The site on this NIPSNAP domain-containing protein posed a problem of mixed chemistry. Its helices presented greasy methionine, leucine and phenylalanine side chains among histidines and charged groups, so a binder had to cover nonpolar surface while accommodating the polar atoms beside it. All structures and effects described here came from models, and none was checked by experiment.

Target sequence: MDEVIDVFLEYKIDQNYVTQYEEYMPTVKRMLETFGAYDIKWFEAANDQPYLYVEMFKVNKHEHYEAIKSLRQAEENHFSKEFALFVDGGARKIHCWAFKQKKI

Starting minibinder, 94 residues: MNKYEKQLKELLKGDVADALDALILILMVMIEKGVPDPEYSKDPLVNKMMKELVDALKKMPKKELQEIVNHPFFKAMADNYPNVGKAIRKVANQ

Co-folded model of the target and the binder:
Amino acid sequence: MDEVIDVFLEYKIDQNYVTQYEEYMPTVKRMLETFGAYDIKWFEAANDQPYLYVEMFKVNKHEHYEAIKSLRQAEENHFSKEFALFVDGGARKIHCWAFKQKKI
Amino acid sequence: MNKYEKQLKELLKGDVADALDALILILMVMIEKGVPDPEYSKDPLVNKMMKELVDALKKMPKKELQEIVNHPFFKAMADNYPNVGKAIRKVANQ
Repeated sequence: MDEVIDVFLEYKIDQNYVTQYEEYMPTVKRMLETFGAYDIKWFEAANDQPYLYVEMFKVNKHEHYEAIKSLRQAEENHFSKEFALFVDGGARKIHCWAFKQKKI
Repeated sequence: MNKYEKQLKELLKGDVADALDALILILMVMIEKGVPDPEYSKDPLVNKMMKELVDALKKMPKKELQEIVNHPFFKAMADNYPNVGKAIRKVANQ
């Protein structure tokens, strides 16, 4: 029941909004935490993928993952409306996956 | 009236989806002001916005109130912001 789920979000940022997006990420982090995310990590691509970003975090309930996915991929609420302005192609181009860590 | 109060008043004229968005707006204000869940009623703006939301919810049909408190957004938020969650659940249980 309390199984850790690793969540990944991937999206490209519109080059004209990079500064605004990066300044908004503290708000994004706090919103994710409100919905149960912890151990939140934020990455920019280290290769020839300009403006590509990844967020990684953990949740302890599938419901938390579902709520976050819905929050981030919608355009109708005040949080996602603001965030989608920064995203190249809008909220529909925000990709969200959930994984369970396996032992090696 | 500030930007958030104007946005809230428009949302409170709406349906279940708008009520959930009103909650998201209040959470964004709490985050921006650094207001923790146990002390939400101590901040004048957050308290006023929460009272307006609660008052609007009291006017909603019970079916719609149940849709709100059973919504994944609300459940996830209430797990992590139990004082805000409790204030809203009180209305749904009346």

The starting design met the target mainly through helices 2 and 5. Each mutation was made in the best design so far and judged against it.

## Variant 1: N80K

N80K, in binder helix 5, was predicted to weaken binding. The asparagine had hydrogen-bonded to the backbone of target T34, whereas lysine only lay against E33 and T34. Neighbouring contacts also shifted: binder M77 reached target T34 and F35, but binder K75 lost its salt bridge to E63. The longer chain may have fitted this polar spot less well.

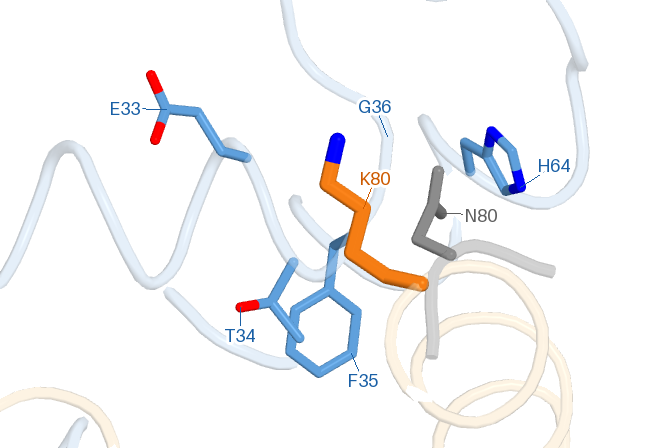
N80K near target E33, T34, F35, G36 and H64, with the old side chain gray, the new one orange and target residues blue. The close-ups each come from a single predicted structure, whose polar contacts are dashed; a bond that most other predictions lack is treated as absent in the text.

## Variant 2: L11R

L11R, in helix 1, was predicted to be tolerated, with essentially no change, and was not retained. Arginine rested on target H78 as leucine had, but brought a positive charge near target K81. A new hydrogen bond from binder Q7 to H78 may have offset that repulsion.

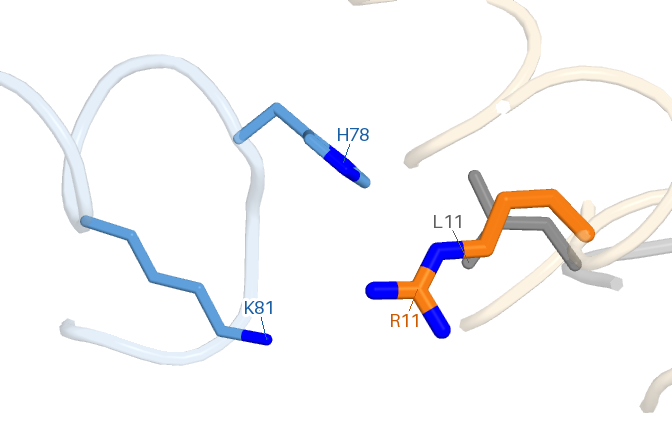
L11R with target H78 and K81.

## Variant 3: D21T

With D21T, in helix 2, the modelled interface deteriorated sharply. The aspartate had sat against target N77 and H78, hydrogen-bonding to both the side chain and backbone of H78. The variant yielded no reliable binding geometry, which suggested that a short, neutral hydroxyl could not replace the carboxylate.

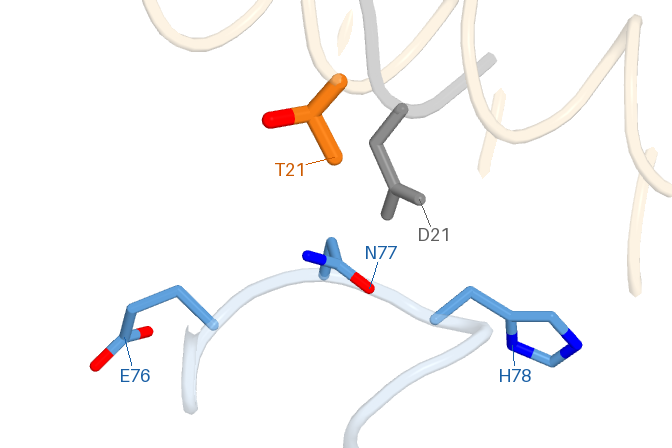
D21T with target E76, N77 and H78.

## Variant 4: A76K

A76K, in helix 5, was predicted to be highly damaging. The alanine methyl had fitted against target F35 and H64, and with lysine the binder could not be placed with confidence. A long, charged chain probably had too little room there.

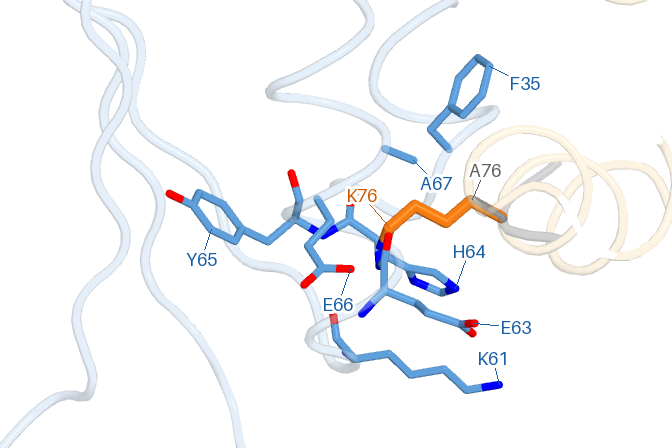
A76K laid onto the earlier design's pose, with target F35, K61 and E63 through A67.

## Variant 5: A76Y

Predicted affinity fell steeply with A76Y. No dependable complex emerged to replace the alanine's fit against target F35 and H64. Since an aromatic ring fared as poorly as a charged chain, size was the likely constraint.

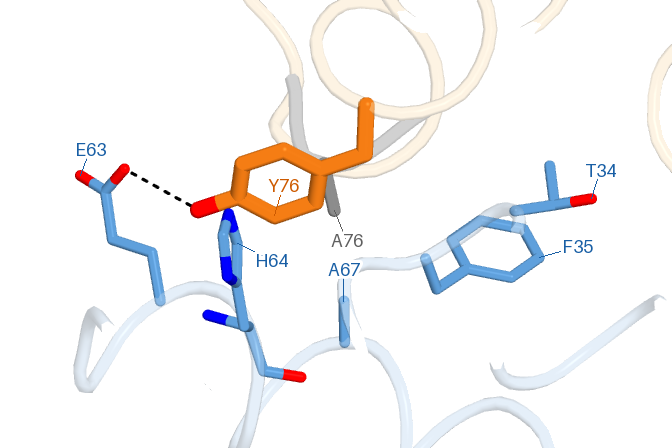
A76Y with target T34, F35, E63, H64 and A67.

## Variant 6: P72L

The predicted effect of P72L, in helix 5, was strongly negative. Proline had only grazed target A67, yet leucine left the binding arrangement uncertain. So slight a contact did not explain the result; proline may have shaped the helix next to binder F73, which lay against target F35, A67, S70 and L71.

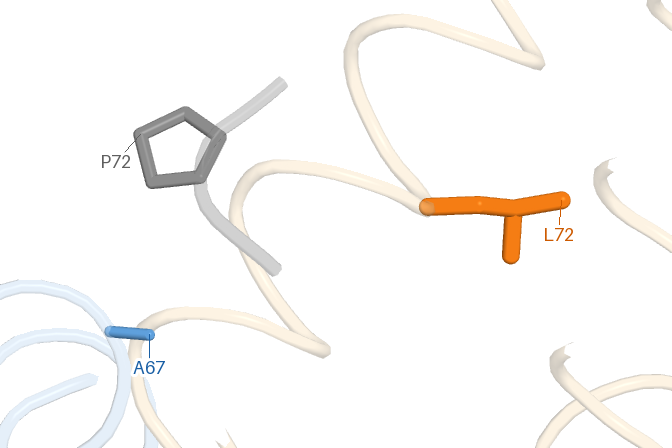
P72L laid onto the earlier design's pose, with target A67.

## Variant 7: L11M

L11M lowered predicted affinity. Methionine touched target H78 just as leucine had, so the contacts offered no explanation. Its greater flexibility was a doubtful cause, because the equally flexible arginine had been tolerated.

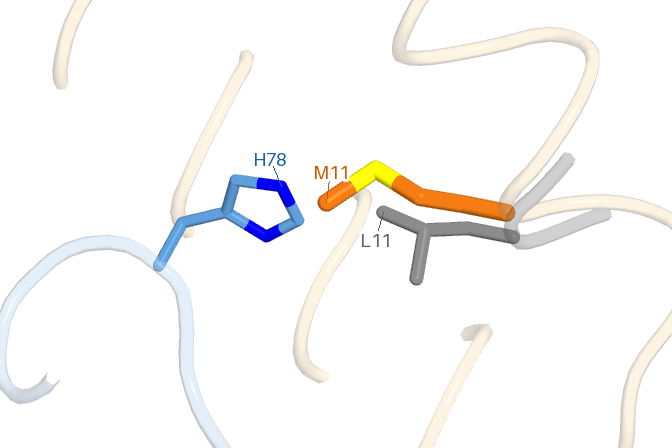
L11M with target H78.

## Variant 8: M28H

M28H, in helix 2, was predicted to weaken binding severely. Methionine had nestled against target M31, H78 and F79, while histidine gave no trustworthy model of the complex. A rigid, polar ring was probably a poor match for this largely nonpolar patch.

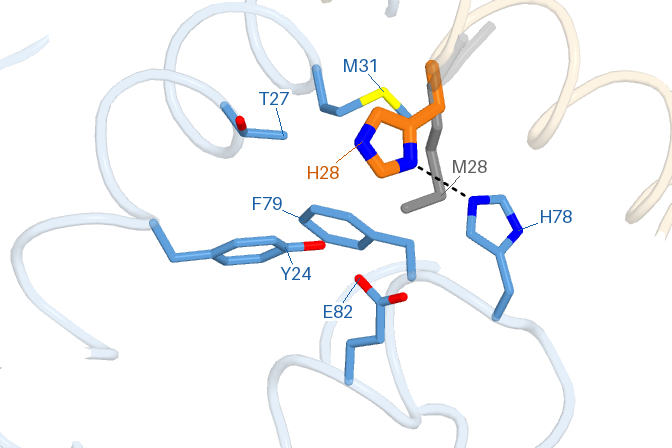
M28H with target Y24, T27, M31, H78, F79 and E82.

## Variant 9: K75F

The modelled interface deteriorated with K75F, in helix 5. Lysine had formed a salt bridge with target E63, and phenylalanine found no lasting contact. The mutation apparently gave up a charge pair without gaining any packing.

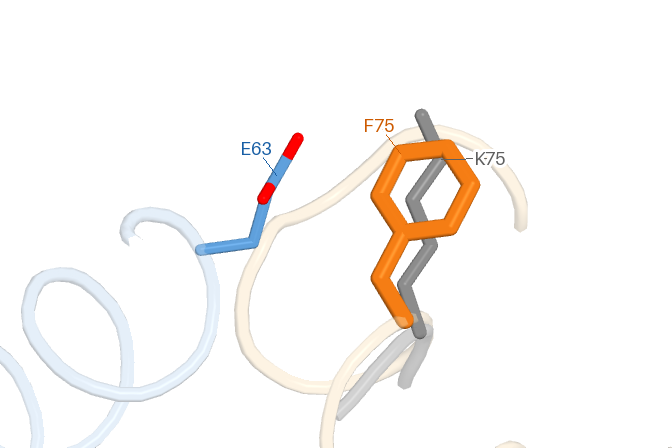
K75F with target E63.

## Variant 10: Q7Y

For Q7Y, in helix 1, the predicted effect was negative. Glutamine had merely brushed target H78, whereas tyrosine packed against it. Closer contact therefore brought no benefit, and the contacts did not reveal why.

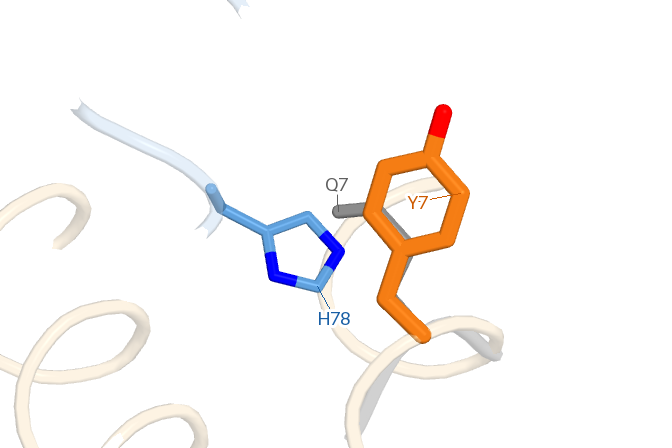
Q7Y with target H78.

## Variant 11: M28I

M28I was predicted to be damaging, though less so than histidine at this position. Isoleucine kept the contacts with target M31, H78 and F79, but binder L27 parted from target F35. Nonpolar character seemed to preserve the binding mode, while unbranched methionine probably followed the surface better.

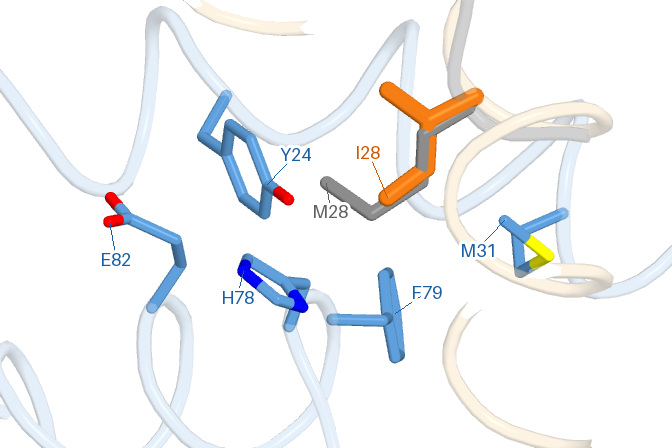
M28I with target Y24, M31, H78, F79 and E82.

## Variant 12: Y81N

Y81N, in the loop after helix 5, was predicted to strengthen binding and became the best design so far. Tyrosine had leaned on target T34; asparagine instead hydrogen-bonded to its backbone, while binder N80 lost its own bond there. Binder D79 also settled against target H64, and binder L27 left F35. A small amide may have suited this edge of the site better than a bulky ring.

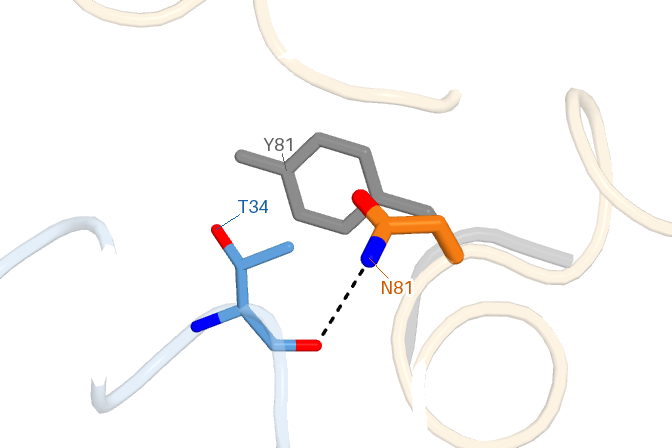
Y81N with target T34.

## Variant 13: D21S

On the Y81N background, D21S caused a large fall in predicted affinity. Serine made only glancing contact with target N77 and none of the aspartate's hydrogen bonds to H78. Binder L11 also lost touch with H78. Together with D21T, this suggested that the position needed the reach or charge of a carboxylate.

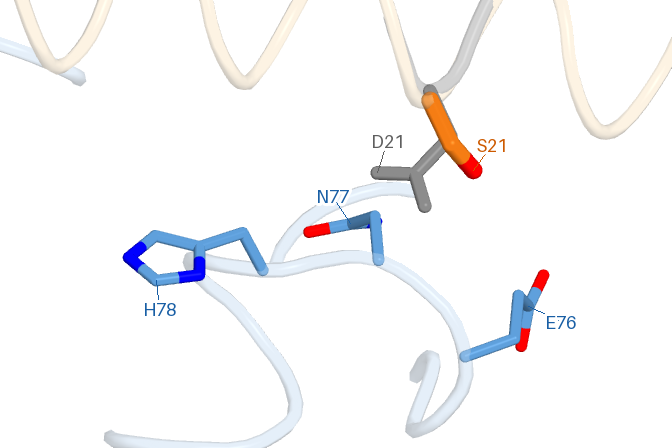
D21S with target E76, N77 and H78.

## Variant 14: I24L

The modelled interface improved with I24L, in helix 2, and Y81N/I24L became the best design so far. Isoleucine had lain against polar target N77, whereas leucine engaged target M31, T34 and F35. The helix's other contacts shifted too: binder M28 reached target R30, and binder I31 reached E33 and T34. Binder L25 and M28 left H78, and D21 lost its bond to that side chain. Moving the branch point away from the backbone probably let residue 24 cover the nonpolar patch, outweighing those losses.

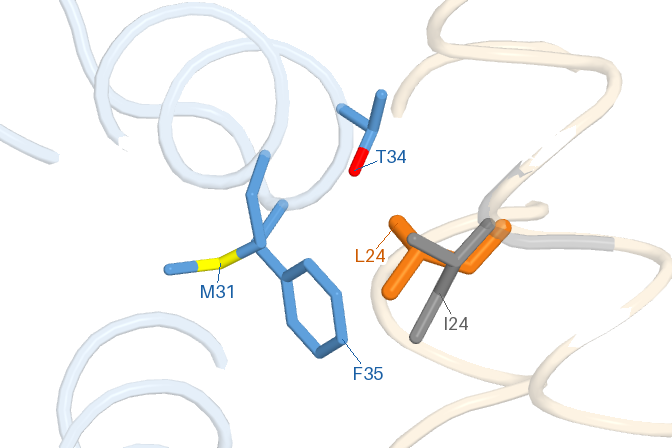
I24L with target M31, T34 and F35, the old binder laid onto the new pose.

## Variant 15: D55K

D55K, in helix 3, was predicted to be advantageous and was carried forward with Y81N/I24L. Neither aspartate nor lysine had a persistent contact with the target, yet binder L24, L25 and M28 all gained packing against target F79. The charge reversal presumably acted indirectly, through the binder's fold or overall electrostatics, but the contacts did not establish how.

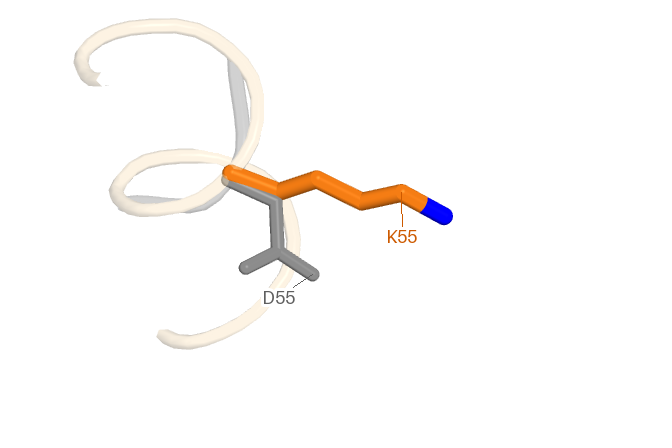
D55K, with no target residue close enough to be drawn.

## Variant 16: L24T

L24T was predicted to weaken binding greatly and was discarded. Leucine had packed against target M31, T34, F35 and F79; threonine only skimmed M31, L71, N77 and F79. Binder D21 and L25 regained contacts with H78, at the expense of those with N77 and F79, respectively. Threonine, branched near the backbone like isoleucine but smaller and polar, was probably unable to fill the nonpolar patch.

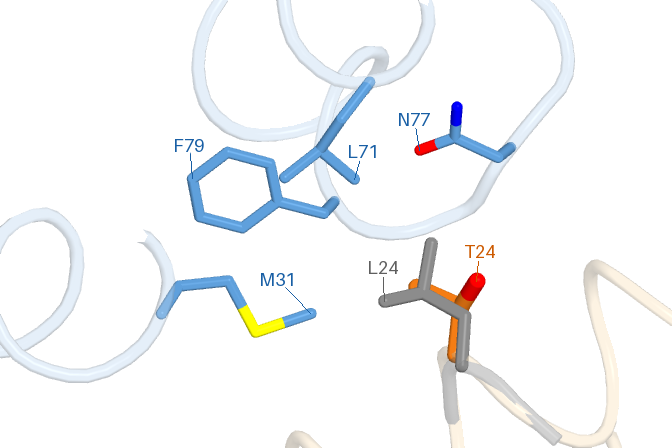
L24T with target M31, L71, N77 and F79, the old binder laid onto the new pose.

## The best design and the preferences of the site

The best design overall was I24L/D55K/Y81N. Its predicted binding was far better than that of the starting design, and its interface was modelled with confidence.

Final sequence: MNKYEKQLKELLKGDVADALDALLLILMVMIEKGVPDPEYSKDPLVNKMMKELVKALKKMPKKELQEIVNHPFFKAMADNNPNVGKAIRKVANQ

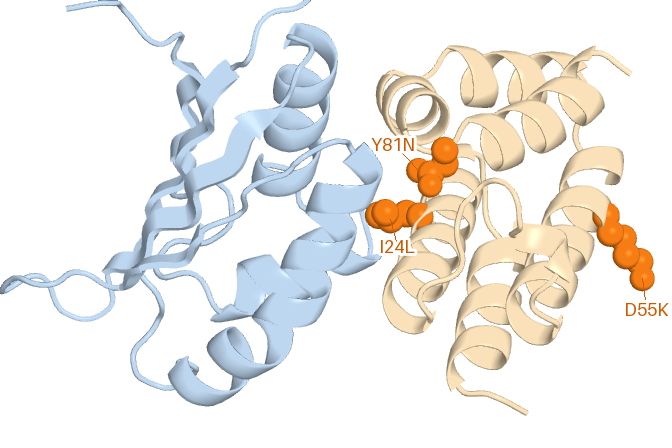
The final complex, with the target pale blue, the binder pale orange and side chains that differ from the start as orange spheres.

The predictions favored nonpolar side chains of the right shape over target M31, T34, F35 and F79: leucine at binder position 24 and methionine at 28, with polar or beta-branched replacements faring worse. Binder L25, L27, I31, F73 and M77 extended this packing, although they were never varied. Position 76, facing target F35, called for a small residue such as alanine, and proline was preferred to leucine at 72.

Around that core, the models favored specific polar groups. Binder D21 bonded to target N77 and the H78 backbone in the final design, and small hydroxyl residues were poor substitutes. Binder D79, also unvaried, paired with target K61 and H64, while N80 bonded to the F35 backbone. Asparagine at binder 81 and lysine at 55 and 75 were preferred, even though none held a steady target contact in the final model. The changes to avoid were bulk at 76, loss of the carboxylate at 21 and polarity at 24 or 28, and the substitutions tried at 7 and 11, beside target H78, offered no predicted gain.